Minibinder substitutions against a Penicillium ricin B lectin domain protein

The target is a ricin B lectin domain-containing protein from Penicillium. Its site consists mostly of loops and strands, where glutamates lie near leucine, proline and glycine residues.

Target sequence: MKSFLTLTALAALCNSAYCFREGTYQIGSARLEYTKVLTEVPGQEDLVFKTVTGHPGQIWDFTLTDEEDYFLVTNTLGAYIDCPALDSLCTAGEDPTSYRLEIVADNTYELVANGTGYFLRLADDNKLKLAGYGPGPEQEFILTEASEA

Starting binder, a helical design of 68 residues: MTEDDRKYAEESARRAARKFGTQVEGNEEMRRYMQERVDARADEMGLSDEEAAELFRDLERIVREMAQ

Co-folded model of the target and the binder:
């Protein structure tokens, strides 16, 4: 038991608050090509995956909260990821929201909405929704540091 | 300026105030943020330079009103 738990814990710890650094990231989808990232379209409520341009609505700041492995996530335009209900679309919200990062592969994470046990998931029309656990590329997000190339 | 642009200016003012307070004078970070919001909207909607300048002025006015 100790060795199995150690292996699982090491993988999670390596990509939790210990390994995943606070900073600015683009949020890609494992289901979509790398060139599409989570975007706040100015003046539109629904968040959407769109071609990367470096647009401030595509740049998401991850900062640690008081809760272990939970990050406050907000973009440069000042939106939070607001997912009001299971299976509903996520919108550009004004109230702070946090997500737990769970690693599934190199630079690839599942994001779990605080207090719910539900996962961010790619929805129809390249939108984002909140859903129950369903492993696969639609639930997996590629976090790429938004730093100088 | 459209009703949607006015709503955008009000939203932008609320976010600016939340991030930087309502003191506009000498607050270069707030002004940079406000400019980023305006530029993002202008690019999305194809606003002219004059329309974008008007939106920025509306944004400043709303923030100043919130300070009163």
């Amino acid at each position: 038991m100790k060795s199995f738990l150690t292996l699982t814990a090491l993988a999670a710890l390596c990509n939790s608050a210990y390994c995943f650094r606070e900073g600015t990231y683009q949020i890609g989808s494992a289901r979509l090509e790398y060139t599409k990232v989570l975007t706040e379209v100015p003046g539109q409520e629904d968040l959407v995956f769109k071609t990367v341009t470096g647009h401030p609505g595509q740049i998401w700041d991850f900062t640690l909260t008081d809760e272990e492995d939970y990050f406050l996530v907000t973009n440069t335009l000042g939106a939070y990821i607001d997912c009001p209900a299971l299976d509903s679309l996520c919108t550009a919200g004004e109230d702070p929201t946090s997500y737990r990062l769970e690693i599934v592969a190199d630079n690839t994470y599942e994001l779990v909405a605080n207090g719910t046990g539900y996962f961010l998931r790619l929805a129809d029309d390249n939108k984002l929704k909140l859903a129950g656990y369903g492993p696969g590329p639609e639930q997996e997000f590629i976090l790429t540091e938004a730093s100088e190339a | 300026m459209t009703e949607d642009d006015r709503k955008y200016a009000e939203e932008s003012a609320r976010r600016a105030a939340r991030k930087f307070g309502t003191q506009v004078e000498g607050n270069e970070e707030m002004r940079r943020y406000m400019q980023e919001r305006v530029d993002a909207r202008a690019d999305e909607m194809g606003l002219s330079d004059e329309e974008a300048a008007e939106l920025f002025r509306d944004l400043e006015r709303i923030v100043r009103e919130m300070a009163q």

All structures and binding outcomes here are computed rather than measured. Each step is compared with the parent, the best design so far, and substitutions are always in the binder.

Given Arg18Tyr in helix 1, the first variant is expected to fall short of the parent in binding the target. The arginine lies against target Glu94 and hydrogen-bonds to its backbone. Tyrosine may suit this acidic spot less well, but the variant cannot be placed reliably on the target.

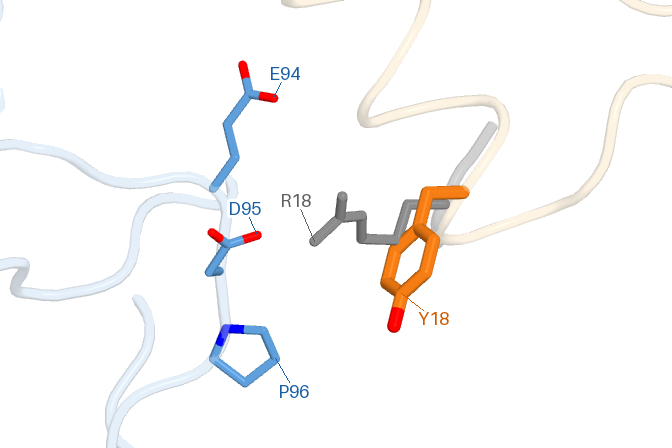
Arg18Tyr overlaid on the parent's pose near target Glu94, Asp95 and Pro96, with the old side chain gray, the new one orange and target residues blue. The close-ups each come from a single predicted structure, whose polar contacts are dashed; the text follows the consensus of the predictions, so the two can differ.

For the Arg14Met/Arg15Tyr/Glu36Phe variant, predicted binding is far worse. In the parent, Arg14 and Arg15 form salt bridges with target Glu94 and Glu40 respectively, while binder Glu36 only grazes the surface. Losing both charges is a plausible cause, though the substitutions are not separated and the new contacts are uncertain.

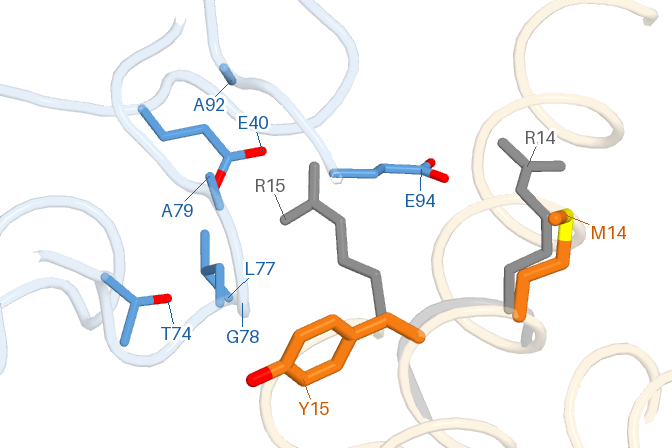
Arg14Met/Arg15Tyr overlaid on the parent's pose near target Glu40, Leu77 and Glu94.

Tyr33Phe, in helix 2, is predicted to make the design bind far better. Tyrosine rests on target Leu77 and hydrogen-bonds to its backbone, whereas phenylalanine gives up that bond and covers both Leu77 and Gly78. Burying the hydroxyl may cost more than its bond returns. This variant becomes the parent.

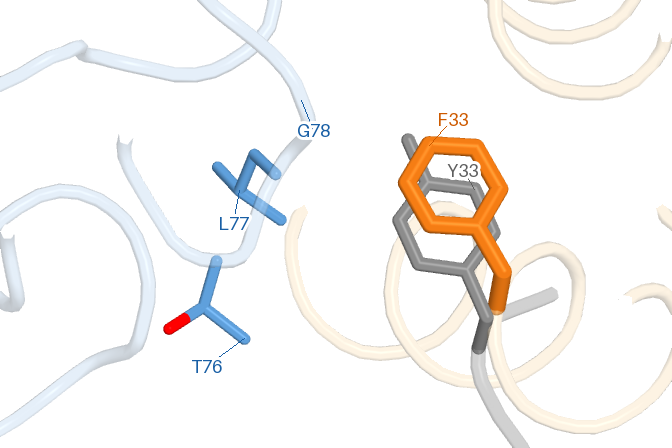
Tyr33Phe beside target Thr76, Leu77 and Gly78.

With Tyr8Ala/Arg32Asp/Arg37Lys, the variant is expected to fall far short of the parent, and no dependable complex emerges. Binder Tyr8 normally covers target Pro42 and Gly43, and binder Arg37 links target Glu40 with the Leu77 backbone; position 32 has no lasting contact. Alanine lacks the ring and lysine offers fewer hydrogen bonds, so either could contribute.

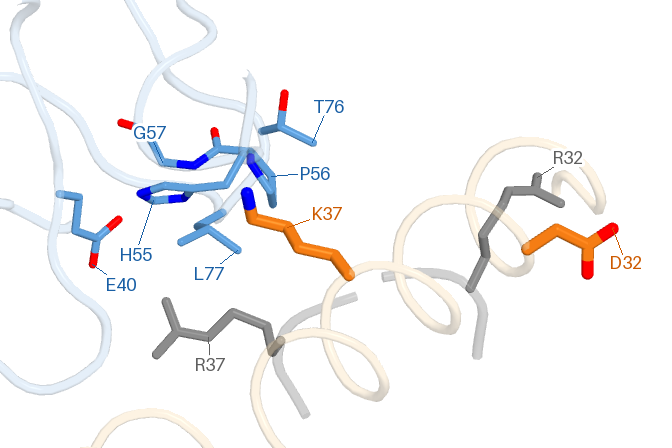
Arg32Asp/Arg37Lys overlaid on the parent's pose near target Glu40, Pro56 and Leu77.

For Glu36Ile, in helix 2, modelled binding is far better, and the substitution is carried forward. Both side chains sit against target Pro56 and Thr76, and binder Ala40 loosens from target Leu77, so added contacts do not explain the gain. Isoleucine probably suits this largely nonpolar patch better than a carboxylate that must shed water.

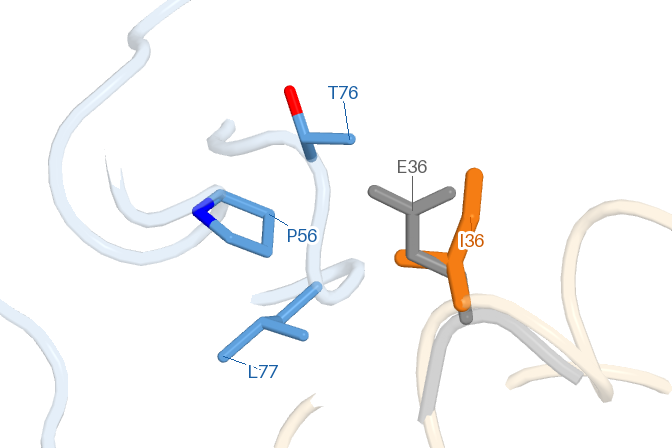
Glu36Ile beside target Pro56, Thr76 and Leu77.

Glu11Thr, in helix 1, leaves predicted binding about the same. It removes a negative charge near target Glu40 and Glu94, and threonine only brushes the latter. Binder Arg15 gains a salt bridge to target Glu94 while binder Arg14 loses its packing there, so the effects may cancel. The parent stays.

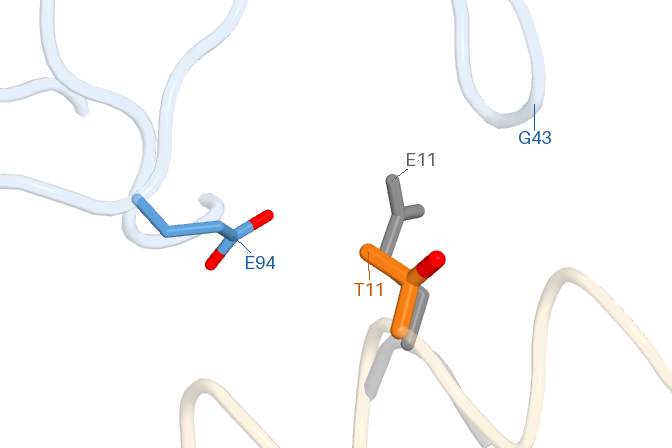
Glu11Thr beside target Gly43 and Glu94.

Given Arg37Ala/Arg41Tyr/Asp49Glu, the variant is expected to trail the parent by a wide margin, and its placement is unresolved. Alanine cannot reproduce the salt bridge from binder Arg37 to target Glu40, and the hydrogen bond from binder Arg41 to the target's Pro42 backbone is also at risk. These seem likelier causes than position 49, which has no stable contact in the parent.

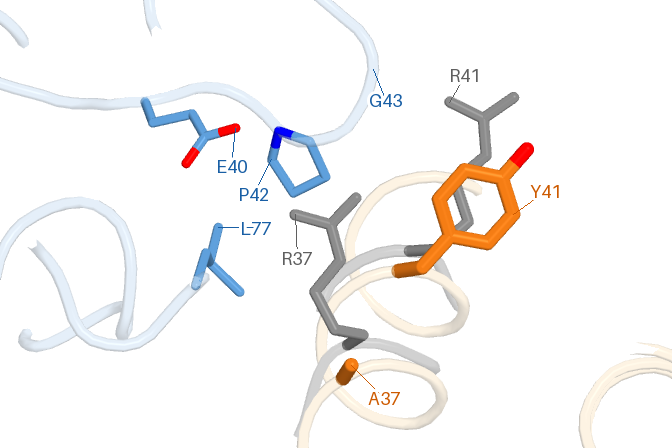
Arg37Ala/Arg41Tyr overlaid on the parent's pose near target Glu40, Pro42 and Leu77.

For Tyr8Ile/Phe33Leu/Glu44Ile, computed binding is far worse, with no trustworthy bound structure. All three original side chains pack against the target: Tyr8 on Pro42 and Gly43, Phe33 on Leu77 and Gly78, and Glu44 on Val41 and Pro42. The replacements are all hydrophobic, which suggests that shape matters too, though none can be singled out.

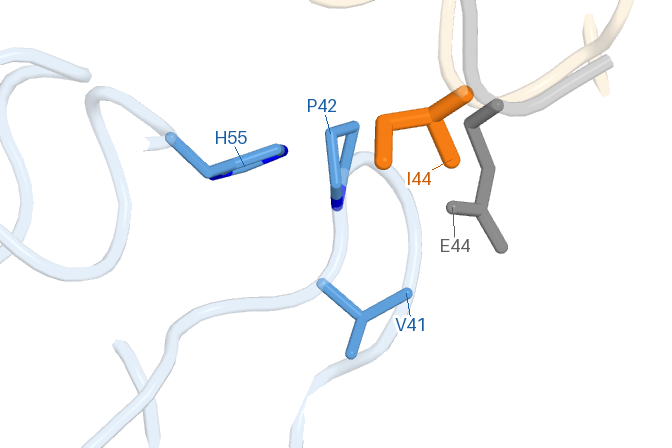
Glu44Ile overlaid on the parent's pose near target Val41, Pro42 and His55.

Met1Asn is predicted to make the design bind far worse. The binder's terminal methionine has no steady contact with the target, and the variant cannot be positioned with confidence. The contacts do not explain this result.

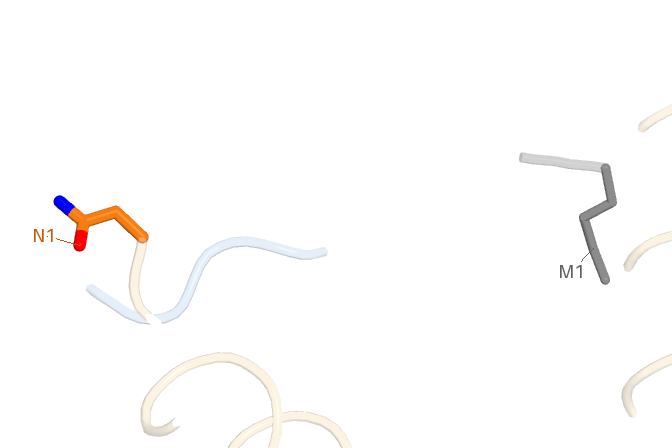
Met1Asn overlaid on the parent's pose, with no target residue close enough to draw.

Given Ala40His in helix 2, the variant is expected to bind less well than the parent. Alanine lightly touches target Pro42, Pro56 and Leu77, while histidine presses on all three and on His55. Binder Arg15 and Arg18 gain salt bridges to target Glu94, but other links to the target go: Arg37 to Glu40, Tyr8 to Gly43, and Arg18 to the Glu94 backbone. The extra bulk seems to shift the binder.

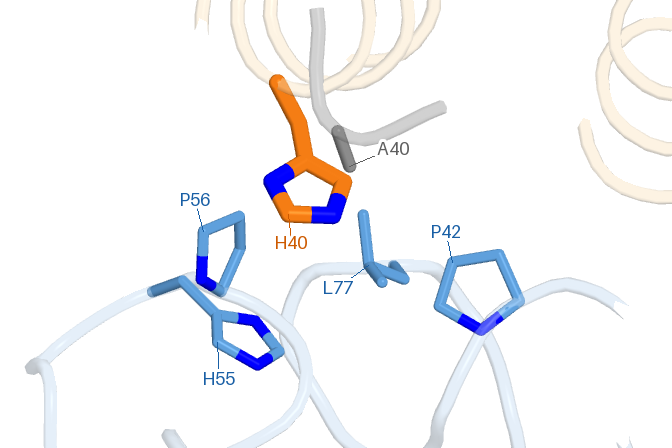
Ala40His beside target Pro42, His55, Pro56 and Leu77.

For Arg41Asp, also in helix 2, predicted binding is far worse and the new contacts are uncertain. Arginine hydrogen-bonds to the backbone of target Pro42. The shorter, negative aspartate side chain cannot donate such a bond, which may account for the loss.

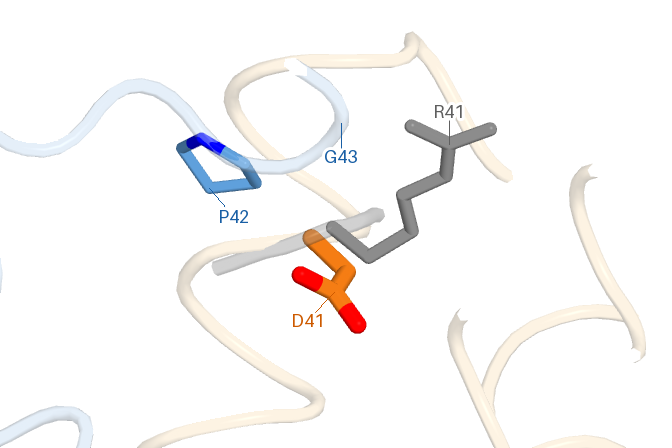
Arg41Asp beside target Pro42 and Gly43.

Phe56Leu, in helix 3, makes little difference to modelled binding and is not kept. Neither side chain steadily touches the target, and the position remains hydrophobic.

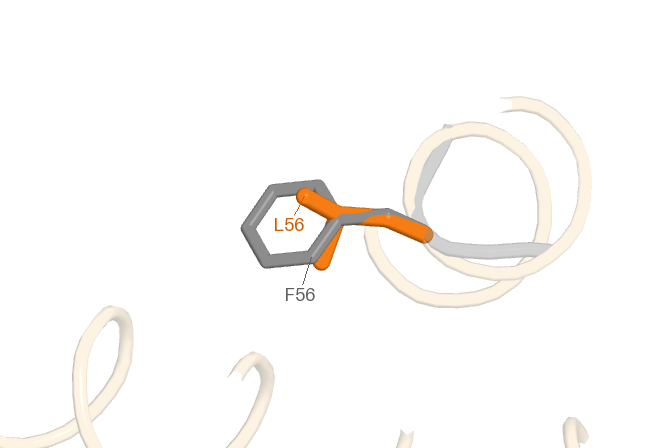
Phe56Leu, with no target residue close enough to draw.

With Glu11Tyr, the variant is expected to fall far below the parent in binding. In place of the like-charge pairing, tyrosine packs against target Glu94 and hydrogen-bonds to it and to the Ala92 backbone. Binder Arg15 gains a salt bridge to that glutamate, but binder Arg14 loses its bridge and packing, and binder Arg18 its backbone bond. The ring may displace more useful interactions than it adds.

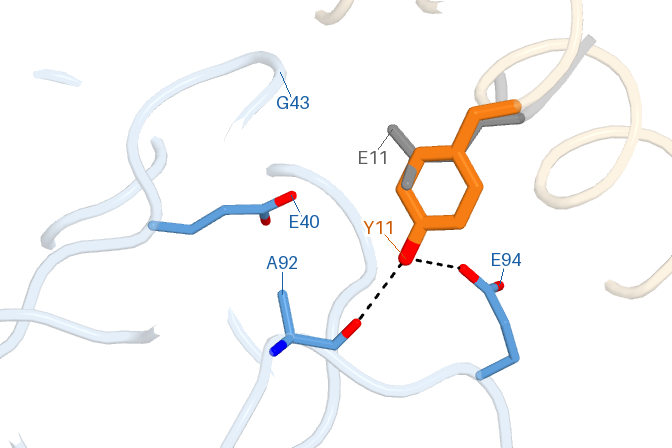
Glu11Tyr beside target Glu40, Ala92 and Glu94.

For Phe33Glu, computed binding is far worse, and no reliable complex is obtained. A carboxylate replaces the ring that covers target Leu77 and Gly78, probably sacrificing nonpolar packing and adding a charge that is costly to bury.

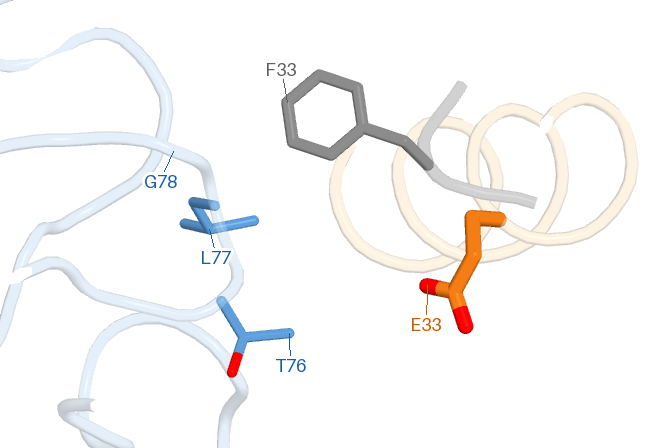
Phe33Glu overlaid on the parent's pose near target Thr76, Leu77 and Gly78.

Ala40Leu is predicted to weaken binding greatly. Leucine turns alanine's light touch into packing on target His55, Pro56 and Leu77, but binder Tyr8, Arg37 and Arg41 lose their respective links to target Gly43, Glu40 and Pro42. As with histidine, a larger residue here appears to pry its neighbours away.

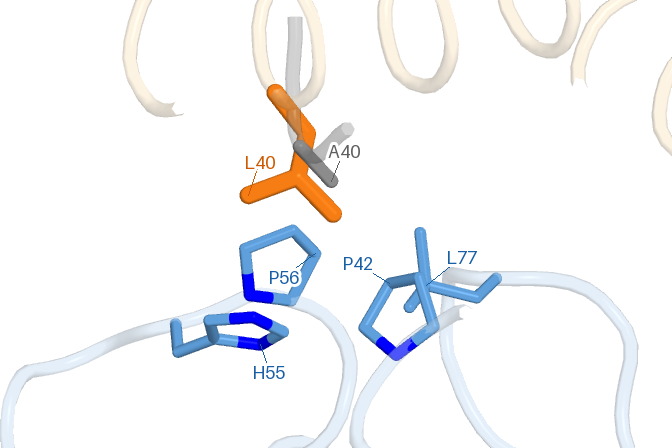
Ala40Leu beside target Pro42, His55, Pro56 and Leu77.

Given Arg15Leu, the variant is expected to bind far more weakly than the parent. The arginine pairs with target Glu40, bonds to the Leu77 backbone and lies across Gly78, Ala79 and Glu94; leucine keeps only the Glu94 packing. Binder Arg18 also loses its backbone bond. New contacts from binder Lys19 to target Gly78 and from binder Ala40 to target Leu77 apparently cannot compensate.

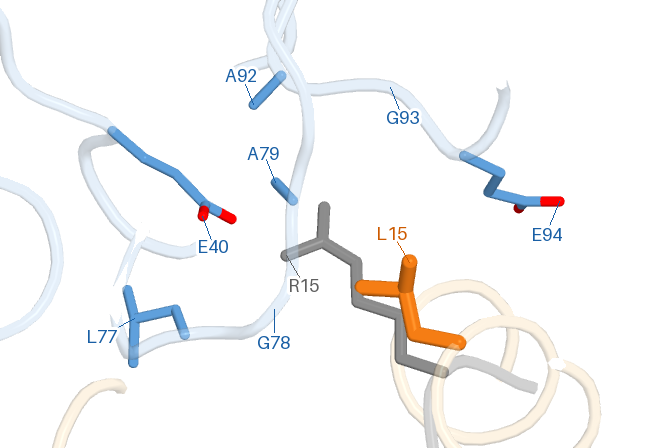
Arg15Leu beside target Glu40, Leu77, Gly78 and Glu94.

For Glu11Thr/Ala17Leu/Leu47Met, predicted binding is better, and all three substitutions are carried forward. Threonine again removes a charge near target Glu40 and Glu94, and binder Arg15 and Arg18 take over from Arg14 in salt-bridging the latter. Binder positions 17, in helix 1, and 47, in a loop, have no steady target contact before or after. Since Glu11Thr alone changes little, one or both may help indirectly, perhaps through the binder's own packing.

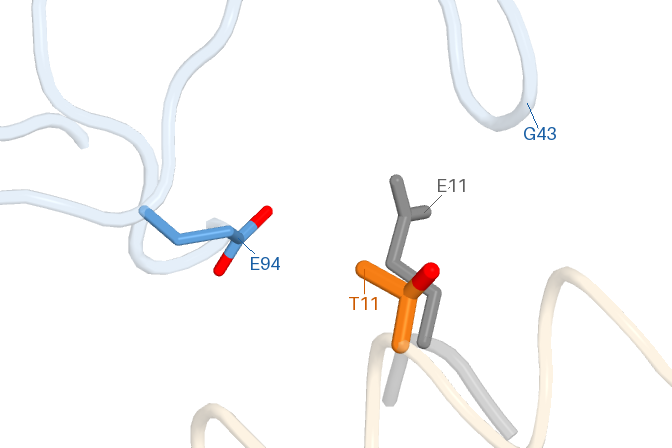
Glu11Thr beside target Gly43 and Glu94.

Arg15Leu/Arg18Ala/Ile36Arg is predicted to make this new parent bind far worse. Leu15 rests on target Gly78, Tyr80 and Glu94 without salt bridges, and Ala18 loses touch with the target. Binder Arg36 trades packing on target Pro56 and Thr76 for a bond to the Thr76 backbone, and binder Phe33 leaves target Leu77. Binder Lys19 picks up bonds to target Gly78 and Tyr80, seemingly too little to offset this. Arg15Leu is already damaging alone, so the share of the other two is unclear.

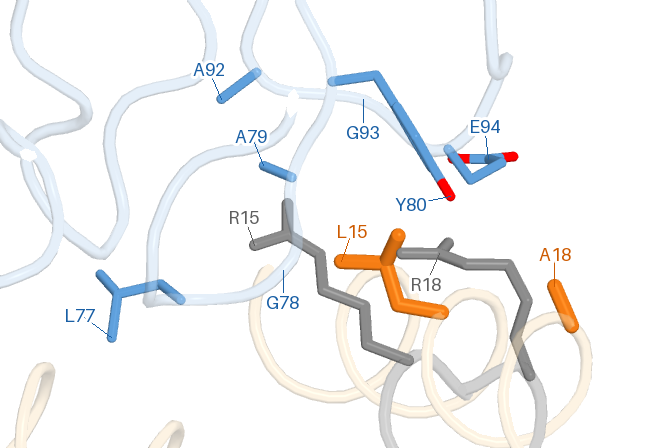
Arg15Leu/Arg18Ala beside target Gly78, Tyr80 and Glu94.

The best design overall carries Glu11Thr/Ala17Leu/Tyr33Phe/Glu36Ile/Leu47Met. It has a confidently modelled interface and is predicted to bind far better than the start.

Final sequence: MTEDDRKYAETSARRALRKFGTQVEGNEEMRRFMQIRVDARADEMGMSDEEAAELFRDLERIVREMAQ

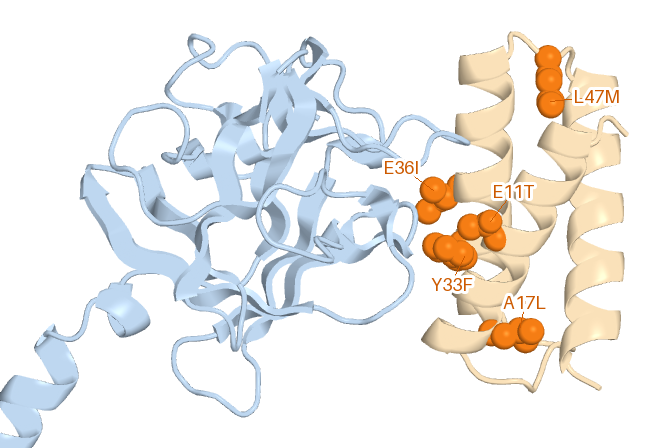
The final complex, with the target pale blue, the binder pale orange and side chains that differ from the start as orange spheres.

Against this target, the predictions favor arginines that engage both its glutamates and its exposed backbone. Binder Arg15, Arg18 and Arg37 together pair with target Glu40 and Glu94, and binder Arg41 bonds to the backbone of target Pro42. Single substitutions support arginine at 15, 18 and 41, while the case for 37 is less direct. The predictions also favor nonpolar side chains on helix 2, with phenylalanine at 33 over target Leu77 and Gly78 and isoleucine at 36 on target Pro56 and Thr76. Binder Tyr8 and Glu44 pack around target Pro42, though neither is tested alone.

Position 40 does best as a small alanine, and position 11 accepts threonine. The things to avoid are bulk at either position, glutamate at 33 or 36, and new contacts that come at the expense of the arginine network.